The most distinctive feature of this site was an arginine on one of the target's helices, a positive charge set among largely greasy neighbours. The target was a RelE/ParE family toxin of a type II toxin-antitoxin system, from Pseudomonadota; in such systems a partner antitoxin holds the toxin in check. The binder was a nanobody, a single antibody domain that meets its target mainly through three loops, CDR1, CDR2 and CDR3. All structures and binding effects described here were computed, and none was measured.

Target sequence: MTRSVEFKPAAQGDIAVAFAWYEAQRTGLGAEFLRAIATARDQLAHSADRYPVTRGVFRWIKLRRFPYALHFDIVADGVRVHACLHFRQSPTRWPGA

Starting nanobody, the first baseline: QVQLVESGGGLVQSGDSLRLSCTASGRPSSSILMGWYRQAPGKRRELVADIYRNKYRTYADSVKGRFTISRDNTKDTVYLQMNSLKPEDTAVYYCNALIWSNFEEYWGKGTQVTVSS

Folding the sequences together gives this model.
Amino acid sequence: MTRSVEFKPAAQGDIAVAFAWYEAQRTGLGAEFLRAIATARDQLAHSADRYPVTRGVFRWIKLRRFPYALHFDIVADGVRVHACLHFRQSPTRWPGA
Amino acid sequence: QVQLVESGGGLVQSGDSLRLSCTASGRPSSSILMGWYRQAPGKRRELVADIYRNKYRTYADSVKGRFTISRDNTKDTVYLQMNSLKPEDTAVYYCNALIWSNFEEYWGKGTQVTVSS
Repeated sequence: MTRSVEFKPAAQGDIAVAFAWYEAQRTGLGAEFLRAIATARDQLAHSADRYPVTRGVFRWIKLRRFPYALHFDIVADGVRVHACLHFRQSPTRWPGA
Repeated sequence: QVQLVESGGGLVQSGDSLRLSCTASGRPSSSILMGWYRQAPGKRRELVADIYRNKYRTYADSVKGRFTISRDNTKDTVYLQMNSLKPEDTAVYYCNALIWSNFEEYWGKGTQVTVSS
């Protein structure tokens, strides 16, 4: 069973900022980061309910190779990704805070 | 929905050149990362080259110096110029695109490149 996955504007913005930072560190590192996002998106499309609720209705999935997580919830017909946050970012930036 | 159409594959001799092209349709202006992968019989699909926003390019070590990826954003077309082809370059070459809005990957059906010794 495959769920639709929507990235909210705030999550898209988080990813754009992280991409720009990684690309500034080394050419091509931003592309690797985006591939990790795509992998996590695919995992959510197939298995979002495997990730336990951690705050309110929100869950998170860790990216492969990068210290970021996608914060999401599950709705009737899909997954909504609300944020892409570094592990050291304050919990006040988590959805629902 | 994005569709990818590859062209330019064929049978060539060792040392020859080929140019592959791949055109994205549907919502092509939202494609941010496009590239080429290849798969030889019995092997895993591997990245050959990719390009982000016609600027940042990455190449597999086995093709550096021989292959060049480029992109025409006005046509949402990506090209792979393959020079000094070797028999080990024989594979099906797949176009790939990643869409910014949902980070979904799209794949073409592939085009065969065969390099005889």

Both chains are numbered sequentially as shown, so the nanobody numbers follow no antibody scheme. The arginine is R35 of the target. In the starting model, the binder's D50 (CDR2) and E105 (CDR3) formed salt bridges with it, N96 (CDR3) hydrogen-bonded to it, and L33 (CDR1) and Y37 (framework) packed against it. Around it lay a greasy surface that included the target's F7, I15, A16, F19, A31, L34 and I37. The binder's F103 (CDR3) sat against F7, I15 and I37, and W100 (CDR3) against A16. At the edges, E104 (CDR3) paired with the target's R41, and the backbone of S101 (CDR3) hydrogen-bonded to Q12.

The first mutant combined I32Y in CDR1, Y56K in CDR2, and N96E and N102F in CDR3. Computed binding went down by a wide margin. In the baseline, I32 packed on the target's L34, Y56 on E23, and N96 hydrogen-bonded to R35, while N102 only grazed V5, F7 and R41. The mutant's complex could not be modelled with confidence, so its new contacts cannot be read. Lysine near E23 and glutamate near R35 would pair opposite charges, yet that did not rescue the set, and the four swaps cannot be separated.

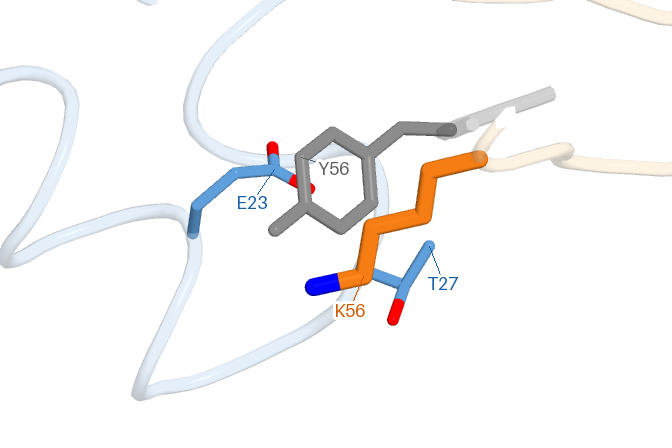
Close-up of Y56K, with the old side chain gray, the new one orange, and the target's E23 and T27 blue. Only one of the repeated predictions is pictured each time, with dashes for its possible hydrogen bonds; the discussion ignores those that don't recur across predictions.

The next mutant carried D50E in CDR2 with L98Y, S101K and N102D in CDR3. The modelled interface deteriorated severely. D50 had held its salt bridge with R35, L98 had packed on L34, and S101 had supplied its backbone hydrogen bond to Q12. No reliable placement emerged for the mutant. Glutamate keeps the negative charge of aspartate but is longer, which may have suited R35 less well; the other three swaps could equally have been responsible.

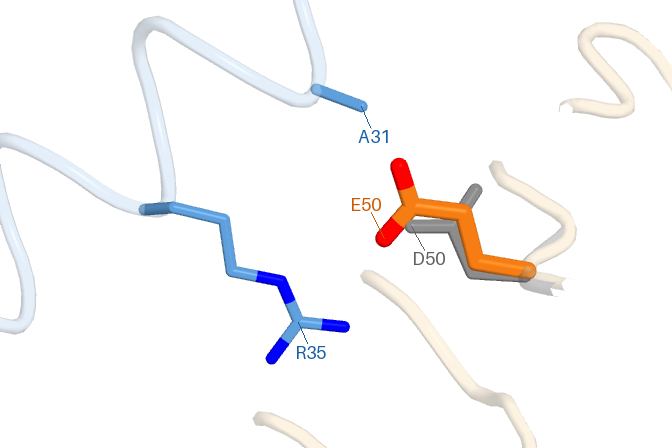
Close-up of D50E, the variant laid onto the baseline's pose, with the target's A31 and R35.

F103L, in CDR3, was a single swap. Predicted affinity fell sharply. F103 had packed on the target's F7, I15 and I37, a wholly nonpolar group. The model of the mutant was too uncertain to show what L103 did instead. Leucine is still greasy but smaller and without an aromatic ring, so it probably filled this patch less completely.

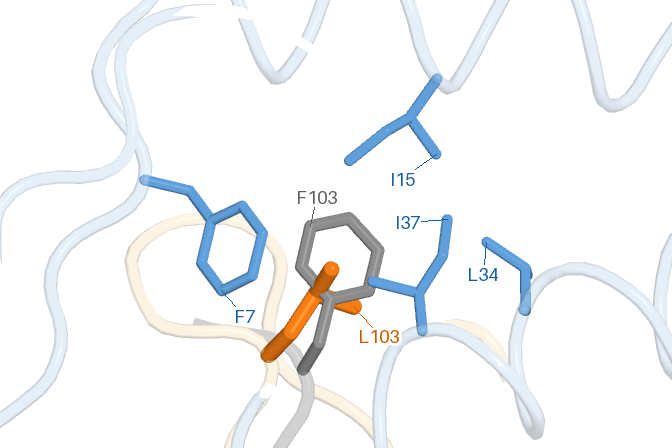
Close-up of F103L beside the target's F7, I15, L34 and I37.

L33I changed one residue of CDR1. Predicted binding was reduced. L33 had packed on A31 and R35; I33 kept A31 but met L34 in place of R35, and the binder's Y52 lost its own contact with L34. Leucine and isoleucine match in size and greasiness and differ only in shape, so these modest shifts explain the result only in part.

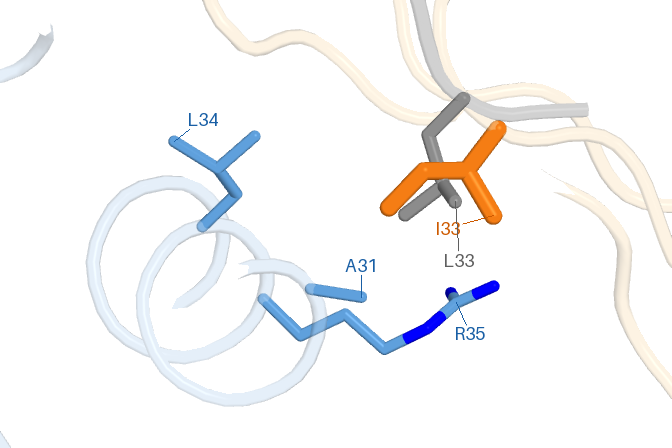
Close-up of L33I beside the target's A31, L34 and R35.

Another mutant joined I32Y and L33F in CDR1 with D50Y in CDR2 and F103Y in CDR3. These swaps were predicted to weaken binding. The nanobody settled in a different pose: Y32 had no steady contact, F33 packed on A16, Y50 on F19, and Y103 on L34. The salt bridge between D50 and R35 was gone, since tyrosine carries no negative charge. That loss may have contributed, but the swaps acted together and the whole placement had moved.

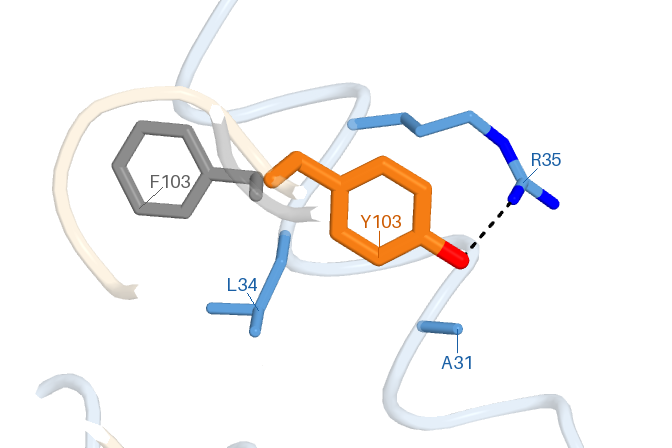
Close-up of F103Y, the old binder laid onto the new pose, with the target's A31, L34 and R35.

Y52W altered CDR2 alone. The modelled interface deteriorated. Y52 had packed on both F19 and L34, whereas W52 kept only F19. Tryptophan is larger than tyrosine, and the extra bulk may have been hard to fit between the two.

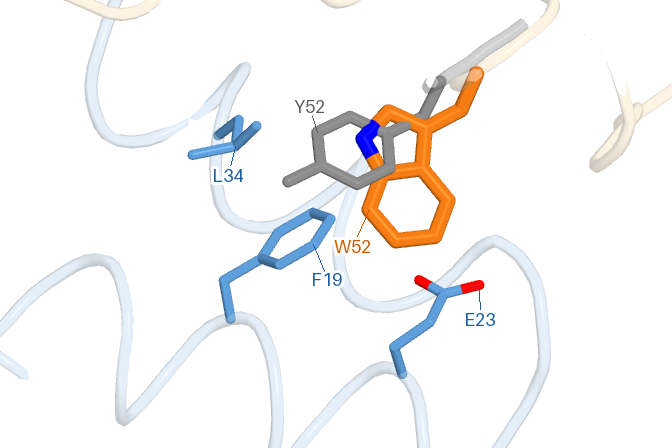
Close-up of Y52W beside the target's F19, E23 and L34.

S101L, in CDR3, came next as a single swap. Computed binding went down. The baseline's S101 had offered its backbone to Q12 as a hydrogen bond; L101 made only light contact with Q12 and F7. A bulky, nonpolar side chain beside a polar glutamine probably disturbed the loop enough to cost that bond.

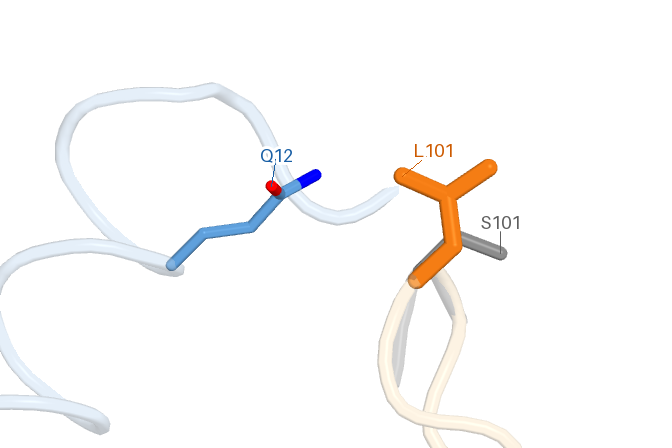
Close-up of S101L beside the target's Q12.

In the mutant N102Y, the neighbouring CDR3 residue was replaced. Predicted affinity fell. N102 had made only slight contact with the target, while Y102 packed on E6 and its backbone hydrogen-bonded to R41. L33 and F103 also gained contact with L34, but S101 lost its hydrogen bond to Q12. The large ring may have shifted the loop, gaining surface at the expense of that polar contact.

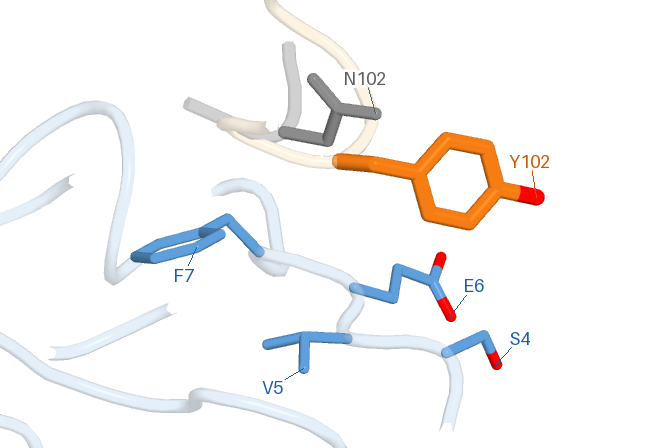
Close-up of N102Y beside the target's S4, V5, E6 and F7.

N96E, N102W, F103W and E105S, all in CDR3, formed the next mutant. Together they were predicted to weaken binding greatly. N96 and E105 had both engaged R35, through a hydrogen bond and a salt bridge, and F103 had covered F7, I15 and I37. No dependable pose was found. E105S removed a negative charge facing R35, and the two tryptophans added much bulk, but the model does not show which change mattered most.

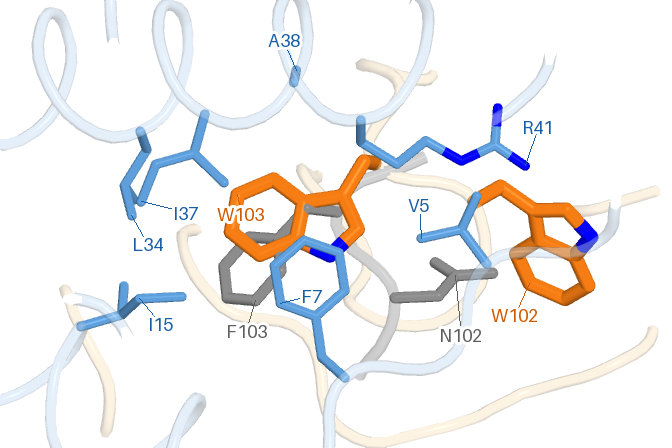
Close-up of F103W and N102W with the target's V5, F7, I15, L34, I37, A38 and R41.

I99T was a lone swap in CDR3. Computed binding went up, and I99T was carried forward in the new baseline. Neither I99 nor T99 held a steady contact with the target. The visible changes were in the neighbours: L98 now also packed on A38, and F103 on L34. Threonine is smaller and more polar than isoleucine, so the benefit was presumably indirect, through the arrangement of the loop.

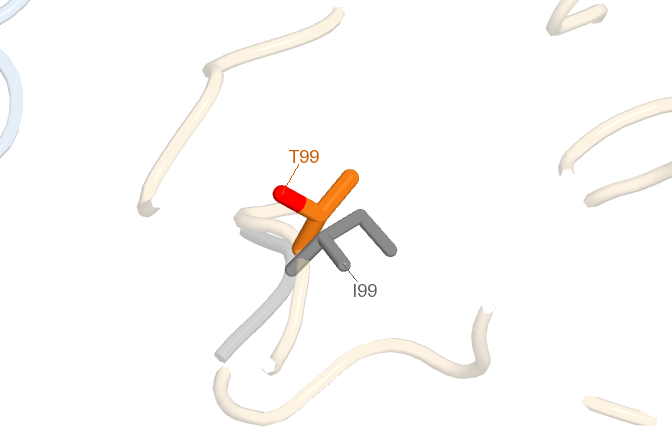
Close-up of I99T, with no target residue close enough to be drawn.

N102L was set against this baseline. Predicted binding was much reduced. The side chain of N102 was by then hydrogen-bonded to the backbone of the target's F7. L102 could not be placed with confidence, but leucine has no polar group with which to make such a bond, a likely part of the loss.

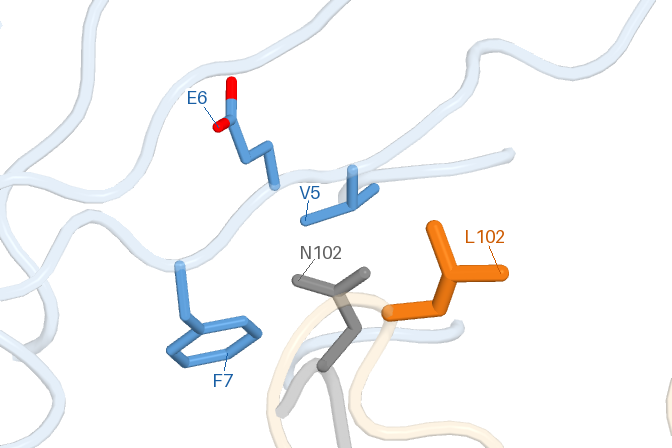
Close-up of N102L beside the target's V5, E6 and F7.

Y52T and T58S in CDR2 were then combined with F103I and E104Q in CDR3. The modelled interface deteriorated badly. In the baseline, Y52 packed on F19 and L34, T58 on G28, and F103 on F7, I15, L34 and I37, while E104 held a salt bridge with R41. The mutant had no trustworthy pose. Glutamine is neutral and cannot form that salt bridge, and isoleucine lacks the aromatic ring of phenylalanine; either change could have hurt, but neither was isolated.

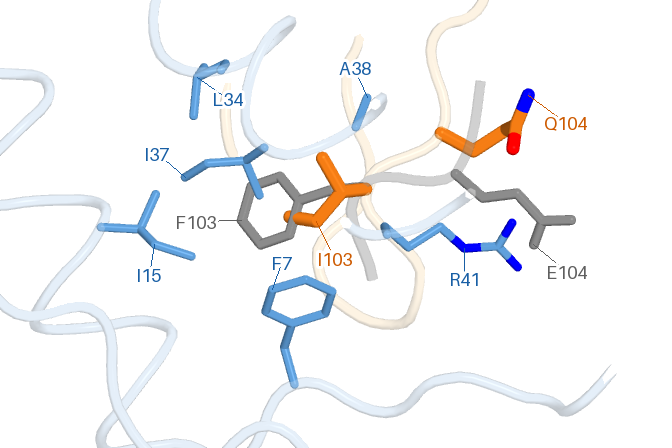
Close-up of F103I and E104Q with the target's F7, I15, L34, I37, A38 and R41.

M34T, in CDR1, stood alone. Predicted binding was essentially unchanged, and the baseline kept M34. Neither side chain had a steady contact with the target, which fits the absence of a clear effect even though methionine is larger and greasier than threonine.

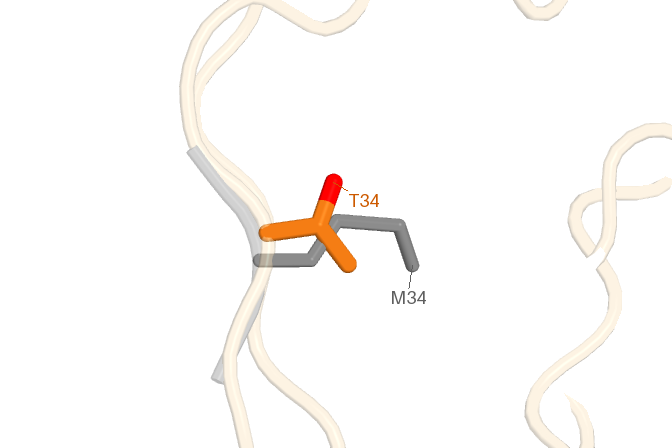
Close-up of M34T, with no target residue close enough to be drawn.

A further mutant held L33V in CDR1, R57T in CDR2, and S101G and N102D in CDR3. Predicted affinity fell. V33 touched A31 and R35 only lightly, S101's hydrogen bond to Q12 disappeared, and D102 no longer bonded to the backbone of F7. T57 lost the slight contact R57 had made with T27. Y56, L98 and W100 gained contacts with T27, R35 and I15, while Y37, Y52 and T58 lost theirs with R35, L34 and G28. Valine is smaller than leucine, which may account for the thinner contact at position 33, but the overall loss belongs to the set.

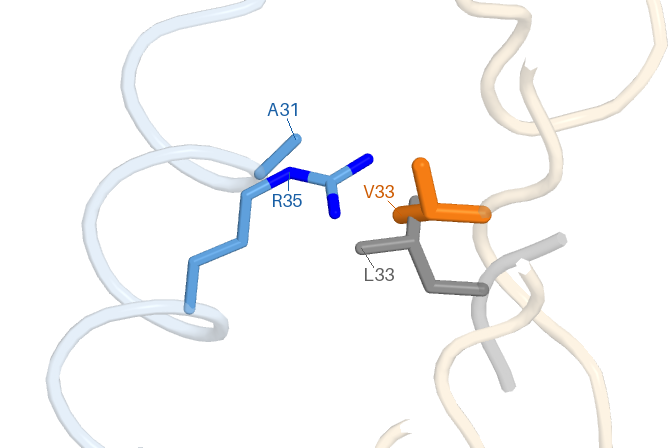
Close-up of L33V beside the target's A31 and R35.

L98I exchanged one greasy CDR3 residue for another. The modelled interface improved, and L98I joined I99T in the baseline. L98 had packed on L34 and A38; I98 packed on L34 and R35. At the same time L33 and Y37 lost their contacts with R35. The two side chains have the same size and polarity, and the contacts alone do not explain the gain.

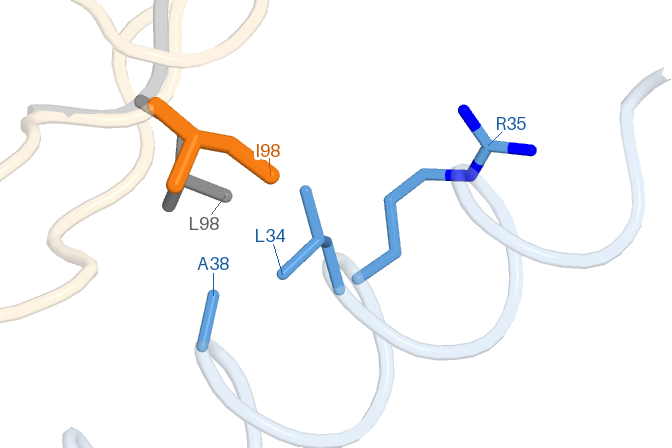
Close-up of L98I beside the target's L34, R35 and A38.

Y52F and T58I in CDR2 were joined with S101A and F103Y in CDR3. Computed binding went down heavily. The baseline residues had covered F19 and L34 (Y52), G28 (T58), and F7, I15, L34 and I37 (F103), with the backbone of S101 bonded to Q12. The mutant could not be placed reliably. Tyrosine at 103 would bring a polar hydroxyl towards a greasy patch, a possible but unproven cause among four swaps.

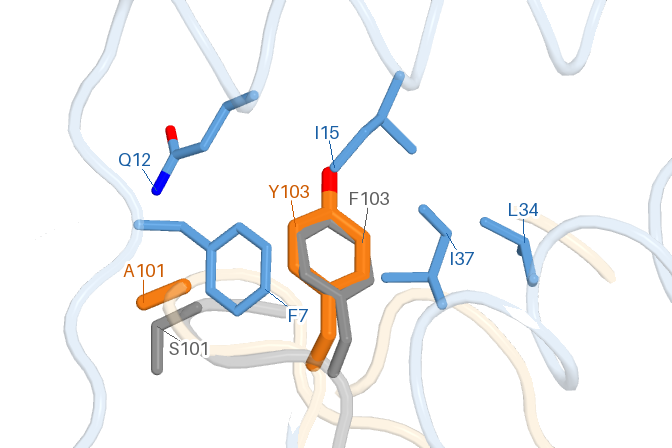
Close-up of F103Y and S101A with the target's F7, Q12, I15, L34 and I37.

N54G altered a CDR2 residue with no steady contact of its own. Predicted affinity nevertheless dropped steeply. G54 also touched nothing steadily, but Y56 lost its packing on F19 and E23, and T58 its packing on G28; Y37 regained R35. Glycine has no side chain and makes a backbone more flexible, so the loop may have held its neighbours less firmly.

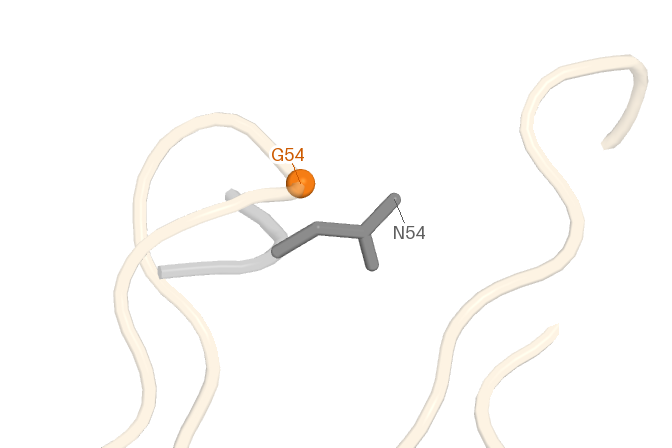
Close-up of N54G, with no target residue close enough to be drawn.

Y52T, Y56R, R57T and T58S rewrote much of CDR2 together. Predicted binding was improved, and all four swaps entered the baseline. T52 kept F19 but gave up L34, T57 still brushed T27, and S58 made only light contact with T27 and G28. Y56 had packed on F19 and E23; the side chain of R56 instead hydrogen-bonded to the backbone of E23. Elsewhere, I32 packed on L34 and N102 bonded to the backbone of F7, while I98 lost L34. Arginine's long, polar side chain suits such a bond, though the gain cannot be assigned to Y56R alone.

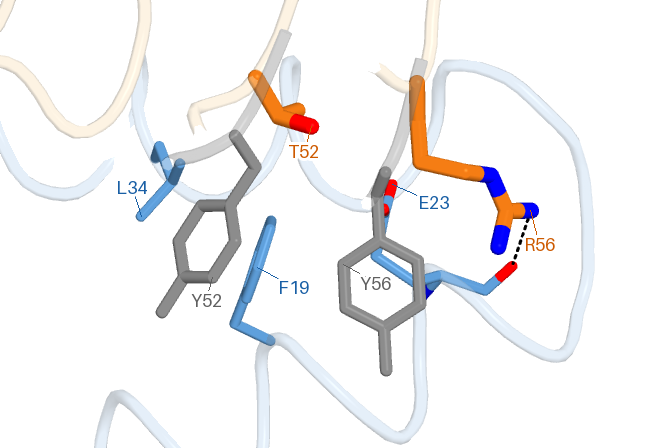
Close-up of Y52T and Y56R beside the target's F19, E23 and L34.

This last mutant was the best design overall, and its predicted binding was far better than the starting nanobody's. It carried I99T, L98I, Y52T, Y56R, R57T and T58S.

Final nanobody: QVQLVESGGGLVQSGDSLRLSCTASGRPSSSILMGWYRQAPGKRRELVADITRNKRTSYADSVKGRFTISRDNTKDTVYLQMNSLKPEDTAVYYCNAITWSNFEEYWGKGTQVTVSS

Its interface was modelled with confidence. D50 still formed its salt bridge with R35, but the earlier contacts of N96 and E105 with that arginine were no longer among the main ones.

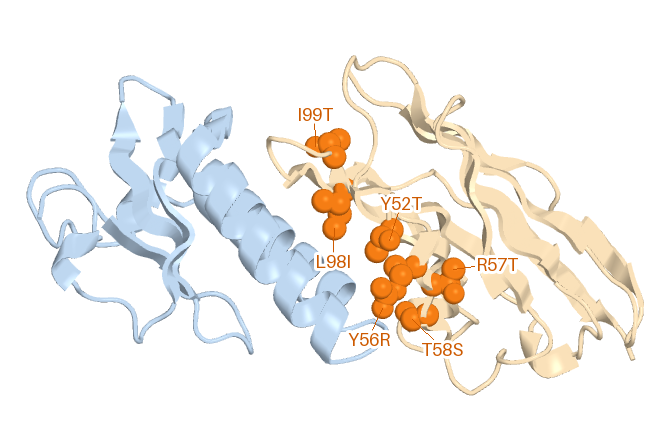
The whole final complex, with the target pale blue, the binder pale orange, and the side chains that differ from the start shown as orange spheres.

For this target, the predictions favored a greasy centre with polar contacts around it. Position 103 wanted phenylalanine against F7, I15, L34 and I37: leucine failed on its own, and tyrosine, tryptophan and isoleucine appeared only in combinations that lost. Position 33 favored leucine over isoleucine, and position 98 isoleucine over leucine, so shape mattered even between side chains of equal size. I32 on L34 and W100 on A16 completed the greasy surface in the final model; W100 was never varied.

The charged residues called for partners of opposite charge. An aspartate at 50 facing R35 and a glutamate at 104 facing R41 were retained throughout, although their replacements were seen only alongside other swaps. Position 101 favored a small serine whose backbone could reach Q12, and bulky leucine there was best avoided. Position 102 favored asparagine, whose side chain could bond to the backbone of F7; leucine and tyrosine each did worse alone.

In CDR2, threonine at 52 and arginine at 56 belonged to the winning set, but their separate shares are unknown. Tryptophan at 52 was unfavorable in the earlier baseline. Residues without direct contact still counted: the predictions favored threonine at 99 and asparagine rather than glycine at 54, while position 34 accepted methionine or threonine about equally.